Side-chain swaps in a nanobody designed against bacterial dUTPase

The surface this nanobody covers on bacterial deoxyuridine 5'-triphosphate nucleotidohydrolase (dUTPase) is a patch of strands and connecting loops, where isoleucines and prolines mingle with glutamates and lysines. All structures and binding outcomes here come from prediction, with nothing measured in the lab.

Target: MKIKVKKLSPDAILPEYHSEGAAGADIYCCLEKDIELKPNEIVIIPTGLAVEIPEGYELQIRPRSGLASKGIILPNSPGTIDSDYRGEIKVIVMNLSGSNFVIKKHDRIAQMVLSKFEKIEFIEVDELSPTRRGEGGFGSTGVKRKF

Starting nanobody: QVQLVESGGGLVQAGGSLRLSCAVSGRTSSLGPVGWFRQAPGKEREFVAGINWHGGTTYVADSAKGRFTISRDNAKNSVYLQMDSLKPEDTALYYCAATNILNPPDPSLPDRYHYWGQGTQVTVSS

Structure prediction before any mutation:
Amino acid sequence: MKIKVKKLSPDAILPEYHSEGAAGADIYCCLEKDIELKPNEIVIIPTGLAVEIPEGYELQIRPRSGLASKGIILPNSPGTIDSDYRGEIKVIVMNLSGSNFVIKKHDRIAQMVLSKFEKIEFIEVDELSPTRRGEGGFGSTGVKRKF
Amino acid sequence: QVQLVESGGGLVQAGGSLRLSCAVSGRTSSLGPVGWFRQAPGKEREFVAGINWHGGTTYVADSAKGRFTISRDNAKNSVYLQMDSLKPEDTALYYCAATNILNPPDPSLPDRYHYWGQGTQVTVSS
């Protein structure tokens, strides 16, 4: 699918798929200089990009596994970018690793996944249809035990 | 990018008041604290006061408590330092600074701030 993208800075880099089977395109930082992120610090990283997403779709901002395994997380993941948003795509990053982490200019800091969604029309009722699970949760649909 | 422009410095008698302004422009939606630092001749930069760009939480150095008030005007993208009961030891070059770190553990540390203004001189005569 084709998505219109605007560079808000000449230094911005377009997202890229890094394998044939990749579900997400890697997102680059658009920083003037490197940022050192101490343990438990949160930063908003600019990408220098704005996009036009088709109606009925969202753009999800997801962590990269390599960073996540080092304790570098996206606290709001998956982040949702709505189809009517025309502002800069930003990535919220938190350092949970216990060590300082340097975010370098043009690092691949996240990935984006284009996803289709359905809007819900809620119909209020007094009763729901019975099921085997009923009001059970947390694995309760497995095997019933005595008690 | 973020740009910071200070104004409102000048010469004032001890016991007087000044209001410093910091006009903030550019990519302001990504900012954490915006703060004021000062540097007297021969001394290191010292924190005076700061305010979170989002949410408006304020931080005031002990030397300024009860005398200085920091505030923000969202409509003008500006941060103000109201300086009352000025003393000769308040004489310094005052800098506005901003950081992309949303939750710095110590907002008084200058090495956490990524953007700096050029400074405005405050001189308090006895």

Numbering runs sequentially along each chain rather than following an antibody scheme. Every swap is in the nanobody, and each mutant is built on and compared with the working design, meaning the best so far. The starting sequence has no reliably predicted binding mode.

1. With S29Q in CDR1 and N100Y in CDR3, computed binding goes up, and this becomes the working design. The nanobody now settles into a defined position. Y100 lies against target L31, I35 and P46 and makes a main-chain hydrogen bond with I44, while Q29 only grazes target I44 and K90. A ring plausibly suits that greasy patch better than asparagine, though the swaps arrive together.

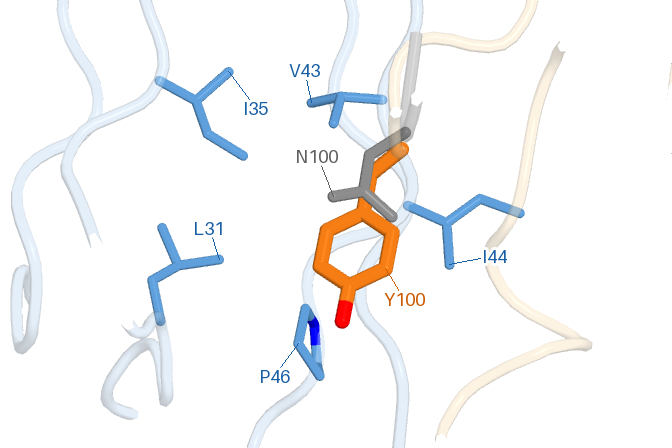
N100Y, with the old side chain gray, the new one orange, and target L31, I35, V43, I44 and P46 blue. These views use one predicted model apiece and draw its polar contacts as dashes; only those that persist from model to model count as bonds in the text.

2. I101T, in CDR3, sends computed binding down. Isoleucine rests on target I35 and E41, and with threonine the placement of the whole nanobody becomes uncertain. The smaller, more polar side chain probably covers I35 too poorly.

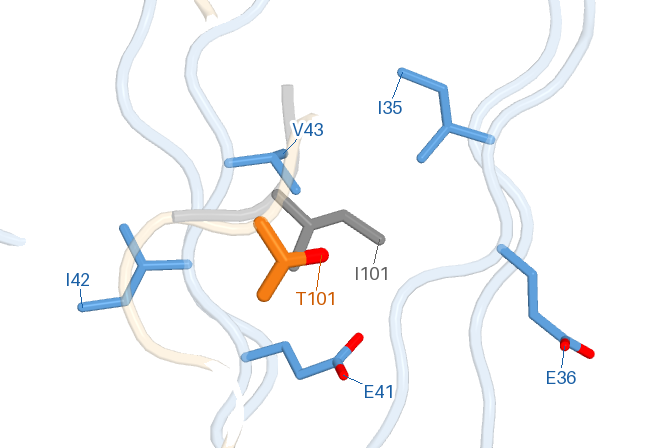
I101T beside target I35, E41 and V43.

3. Computed binding goes down with N103L in CDR3. Asparagine hydrogen-bonds to the backbone of target N40 and I42 and lies against E41 and I42. Leucine is similar in size but has no amide to make those bonds, which may be why no dependable complex emerges.

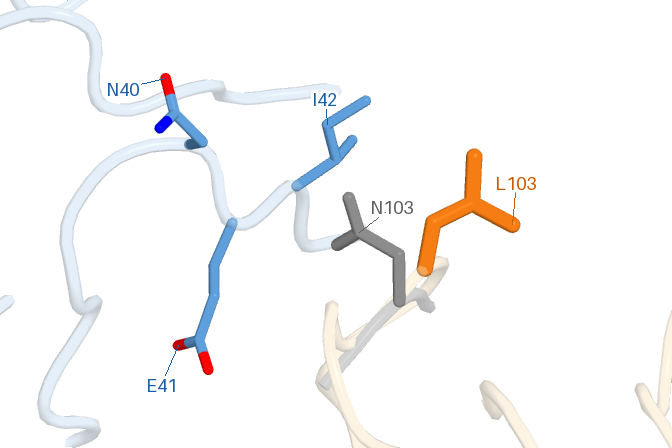
N103L beside target N40, E41 and I42.

4. P105K, also in CDR3, takes computed binding up sharply and joins the working design. Proline simply leans on target E41. Lysine hydrogen-bonds to the backbone of target P39, and its own backbone bonds to E41, probably through the NH that proline lacks. Nanobody D106 also gains a salt bridge to target K38, while Y100 comes off P46.

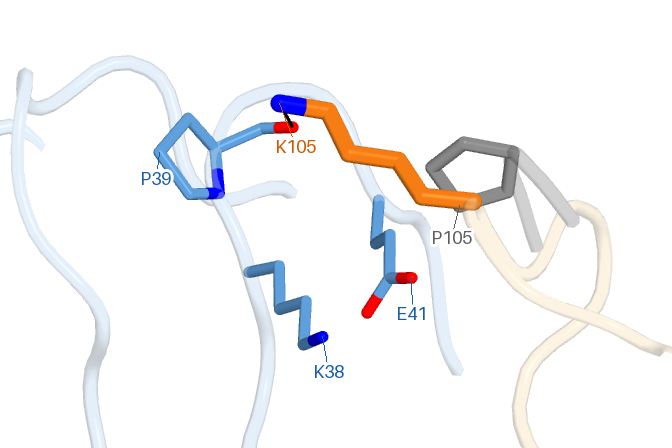
P105K with target K38, P39 and E41.

5. Y100W leaves computed binding about level, so tyrosine stays. Both rings sit on target I35, and nanobody I101 picks up contact with target V43. There seems to be room for the larger ring but little reward for it.

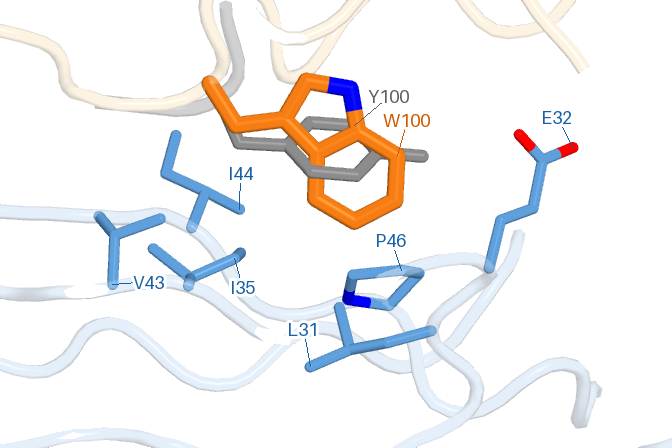
Y100W near target L31, I35, V43 and P46.

6. Reverting with Q29S makes little difference to computed binding, and glutamine is retained. Either side chain hydrogen-bonds to target K90, so length seems unimportant here. This hints that N100Y mattered more in the first mutant, although the background has since changed.

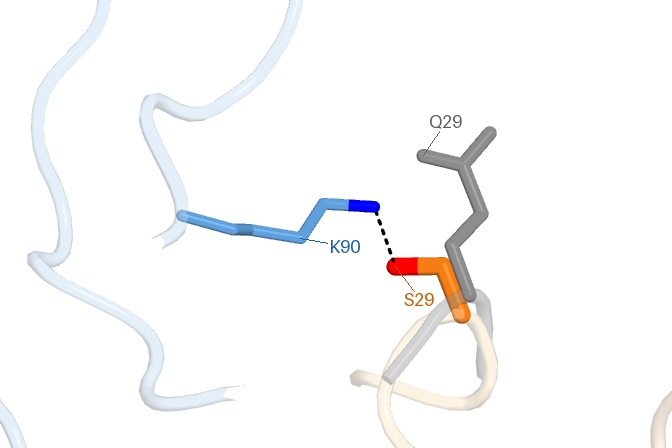
Q29S next to target K90.

7. For the CDR1 pair R27K/S30A, computed binding goes down. Lysine keeps arginine's salt bridge to target E88 but loses its contact with P46. Alanine touches target I44 as serine does, and nanobody I101 gains V43. Arginine's broad, flat tip may cover P46 better, but the cost could come from either swap.

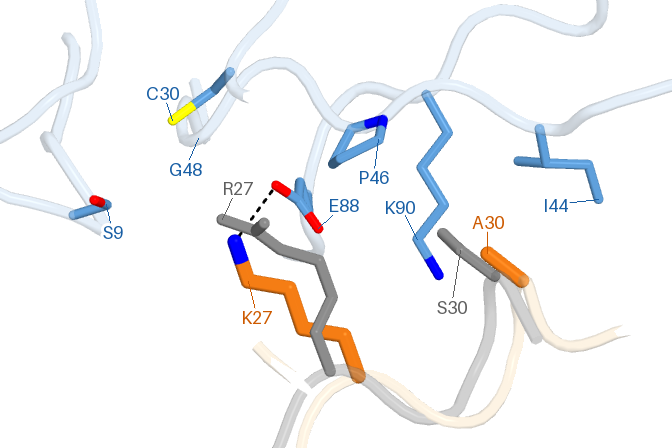
R27K/S30A with target I44, P46, E88 and K90.

8. Y100F/P104E, both in CDR3, brings computed binding down. Phenylalanine keeps target I35 and adds P46, and nanobody S30 gains a bond to the target I44 backbone. At 104, however, a proline that just brushes target E41 gives way to a like charge beside it. Nanobody K105 loses its bonds to target P39 and E41, and D106 its bridge to K38, so repulsion or a looser loop is the likelier cause.

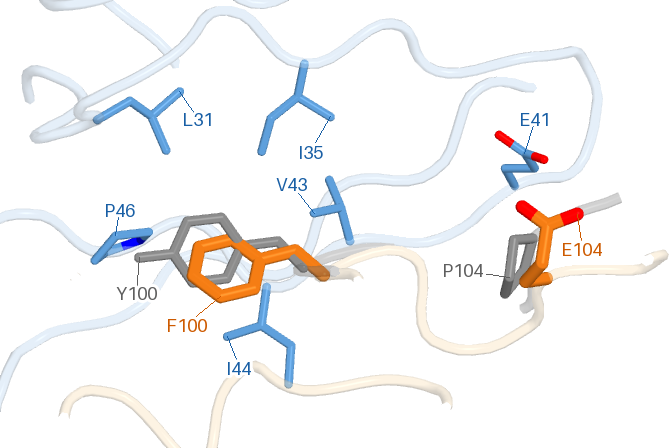
Y100F/P104E with target I35, E41 and P46.

9. Computed binding goes down steeply for Y100I/N103A. Isoleucine still covers target I35 and reaches V43, but alanine hardly meets target E41 and I42 and cannot replace asparagine's hydrogen bonds. Nanobody Y115 also loses its bond to target E32. Given mutant 3, I suspect position 103.

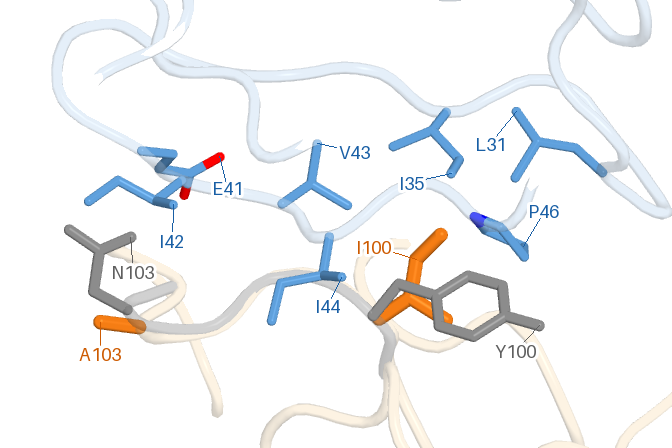
Y100I/N103A with target I35, E41, I42 and V43.

10. N103R/K105F drives computed binding far down. Arginine lies on target I42 and bonds with it main chain to main chain, but the link to N40 is gone. Phenylalanine keeps the backbone bond to target E41 and loses the one to P39. Further along, nanobody D106, H114 and Y115 lose their polar links to target K38, K33 and E32, respectively, suggesting that much of the loop shifts.

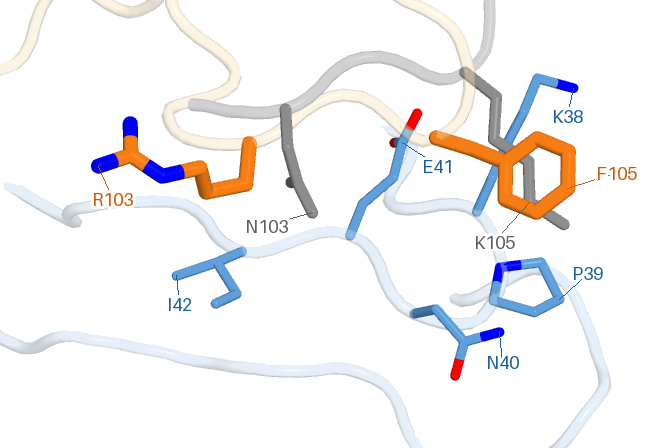
N103R/K105F along target P39, N40, E41 and I42.

11. With R27L/I101K, computed binding goes down a long way. No trustworthy complex remains to inspect. Leucine cannot reproduce arginine's salt bridge to target E88, and lysine brings charge to where isoleucine covers target I35, so both swaps could contribute.

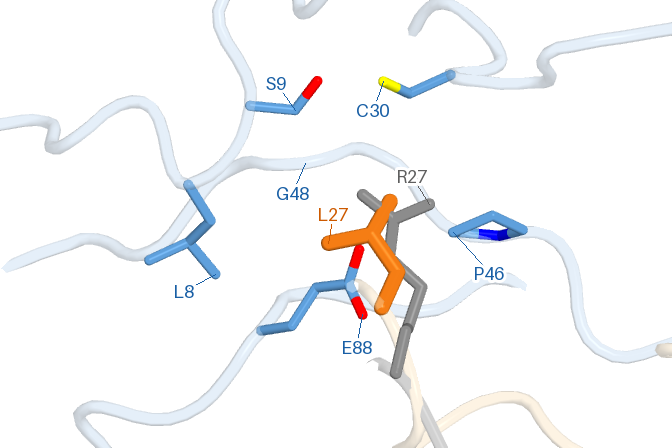
R27L with target P46, G48 and E88.

12. The CDR3 pair N103S/R112K also takes computed binding far down, leaving the docking unresolved. Serine may be too short for asparagine's bonds to the target backbone. R112 bonds to the backbone of target E36, forms a salt bridge with E41 and lies against K38 despite their like charges. Lysine may not manage all that at once, though its effect is not isolated.

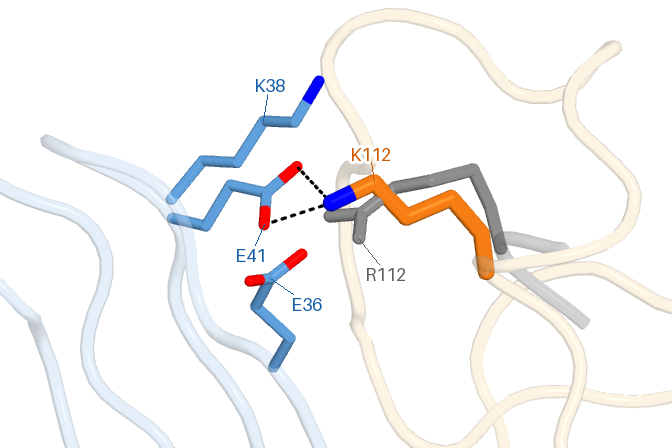
R112K among target E36, K38 and E41.

13. Computed binding goes down with R27H/N103Y. Histidine stays on target P46 but has only a hydrogen bond to E88 in place of the salt bridge. Tyrosine at 103 skims target E41 and gives up asparagine's bonds to the target backbone. Nanobody Y100 regains target P46, while Y115 loses its bond to E32. Both swaps plausibly weaken polar anchors.

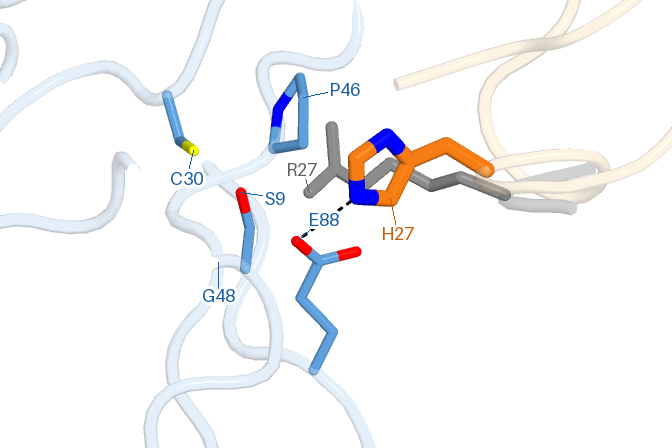
R27H with target P46, G48 and E88.

14. N103L, this time with K105 present, sends computed binding down heavily. Leucine makes only glancing contact with target E41 and I42, the bonds to N40 and I42 vanish, and nanobody D106 parts from target K38. Nanobody R27 gains a bridge to target E32, and Y100 regains I44 and P46, without making up the loss. As a lone swap, this is strong evidence for asparagine at 103.

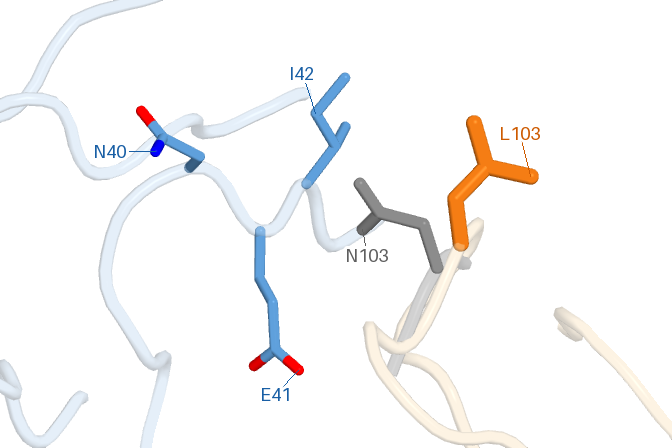
N103L against target N40, E41 and I42.

15. R27Y/Q29E moves computed binding down. Glutamate turns the hydrogen bond with target K90 into a salt bridge, but tyrosine finds no lasting partner where arginine holds target P46 and E88. Nanobody H114 and Y115 let go of target K33 and E32, while K105 gains contact with E41. Losing arginine probably outweighs the new charge pair.

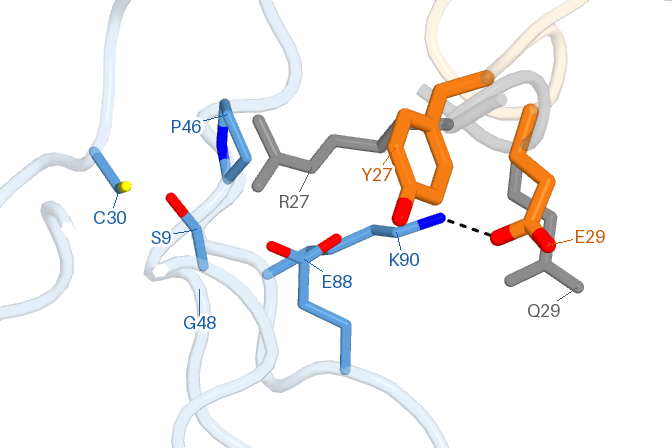
R27Y/Q29E with target P46, E88 and K90.

16. Computed binding holds roughly steady with Y115I, at the end of CDR3, and the swap is not kept. Isoleucine touches target E32 without tyrosine's hydrogen bond, but nanobody R27 and Y100 both engage E32, perhaps compensating. Nanobody H114 loses its bond to target K33, and N103 packs less against I42.

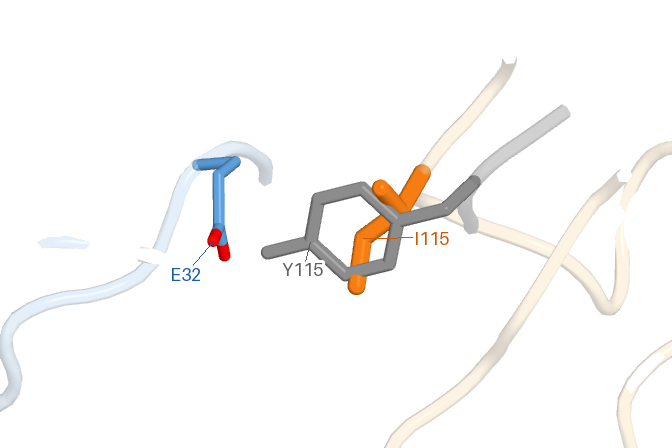
Y115I beside target E32.

17. With Y100L/H114Q in CDR3, computed binding goes up, and both swaps enter the working design. Leucine covers target I35 as tyrosine does. Histidine's backbone bond to target K33 gives way to glutamine lying against K33 and I35. Nanobody Y115 loses its bond to target E32, and N103 its packing on I42. A snugger fit around I35 could explain the gain, but neither swap is tested alone.

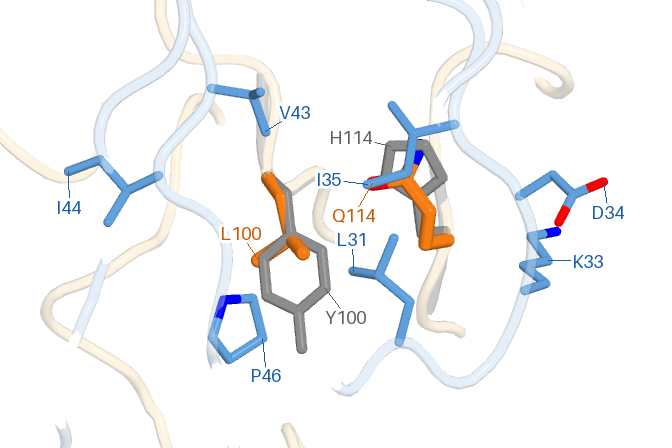
Y100L/H114Q with target L31, K33, I35 and V43.

18. L100Y/L102F, both in CDR3, pulls computed binding sharply down. Tyrosine spreads from target I35 onto L31 and P46. Phenylalanine keeps leucine's main-chain bond and packing with target I42 but loses I44, and nanobody D106 loses target K38. Since earlier working designs carry Y100, a poor fit of the ring at 102 is the likelier cause, though unproven.

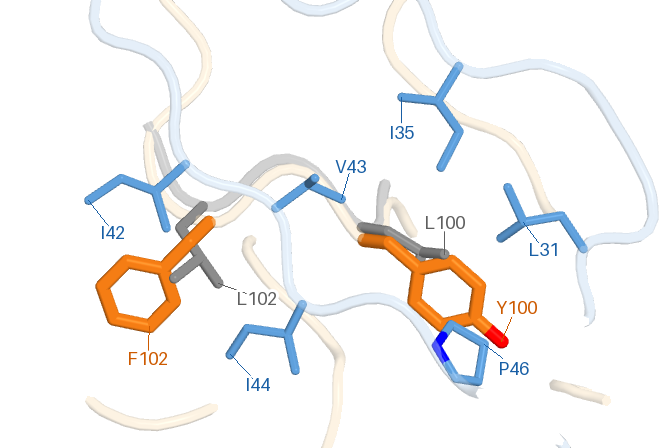
L100Y/L102F with target L31, I35, I42, I44 and P46.

The best design overall is mutant 17, which differs from the start by S29Q/N100L/P105K/H114Q. Its computed binding is far higher, and its interface is predicted with confidence.

Final nanobody: QVQLVESGGGLVQAGGSLRLSCAVSGRTQSLGPVGWFRQAPGKEREFVAGINWHGGTTYVADSAKGRFTISRDNAKNSVYLQMDSLKPEDTALYYCAATLILNPKDPSLPDRYQYWGQGTQVTVSS

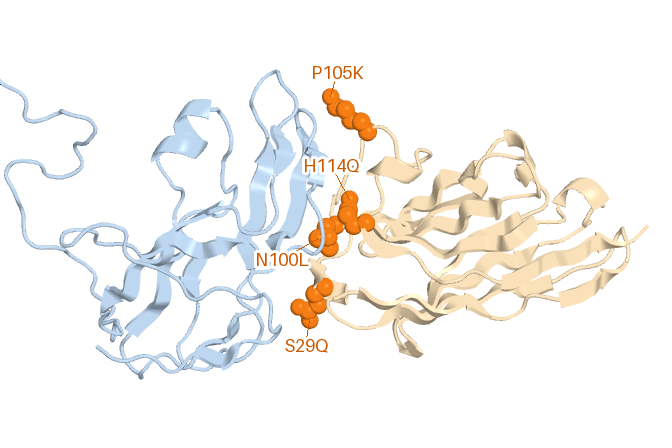
The final complex, with the target pale blue, the nanobody pale orange and side chains that differ from the start as orange spheres.

The predictions favor a CDR3 that hydrogen-bonds along target P39 to I42 and covers the neighboring isoleucines. The best-supported choices are asparagine at nanobody 103, which reaches the target backbone, and lysine over proline at 105, accompanied by a salt bridge from D106 to target K38. Target I35 suits hydrophobic side chains at 100, where several shapes work, and isoleucine at 101, with Q114 alongside. L102 spans target I42 and I44.

Around that core, the predictions favor arginine at 27 for target E88 and P46, and arginine at 112 for E36 and E41, though both are changed only in paired swaps. Positions 29 and 115 are more forgiving. Avoid replacing N103 or making 101 small and polar and, more tentatively, avoid an acid at 104 beside target E41 or an aromatic ring at 102.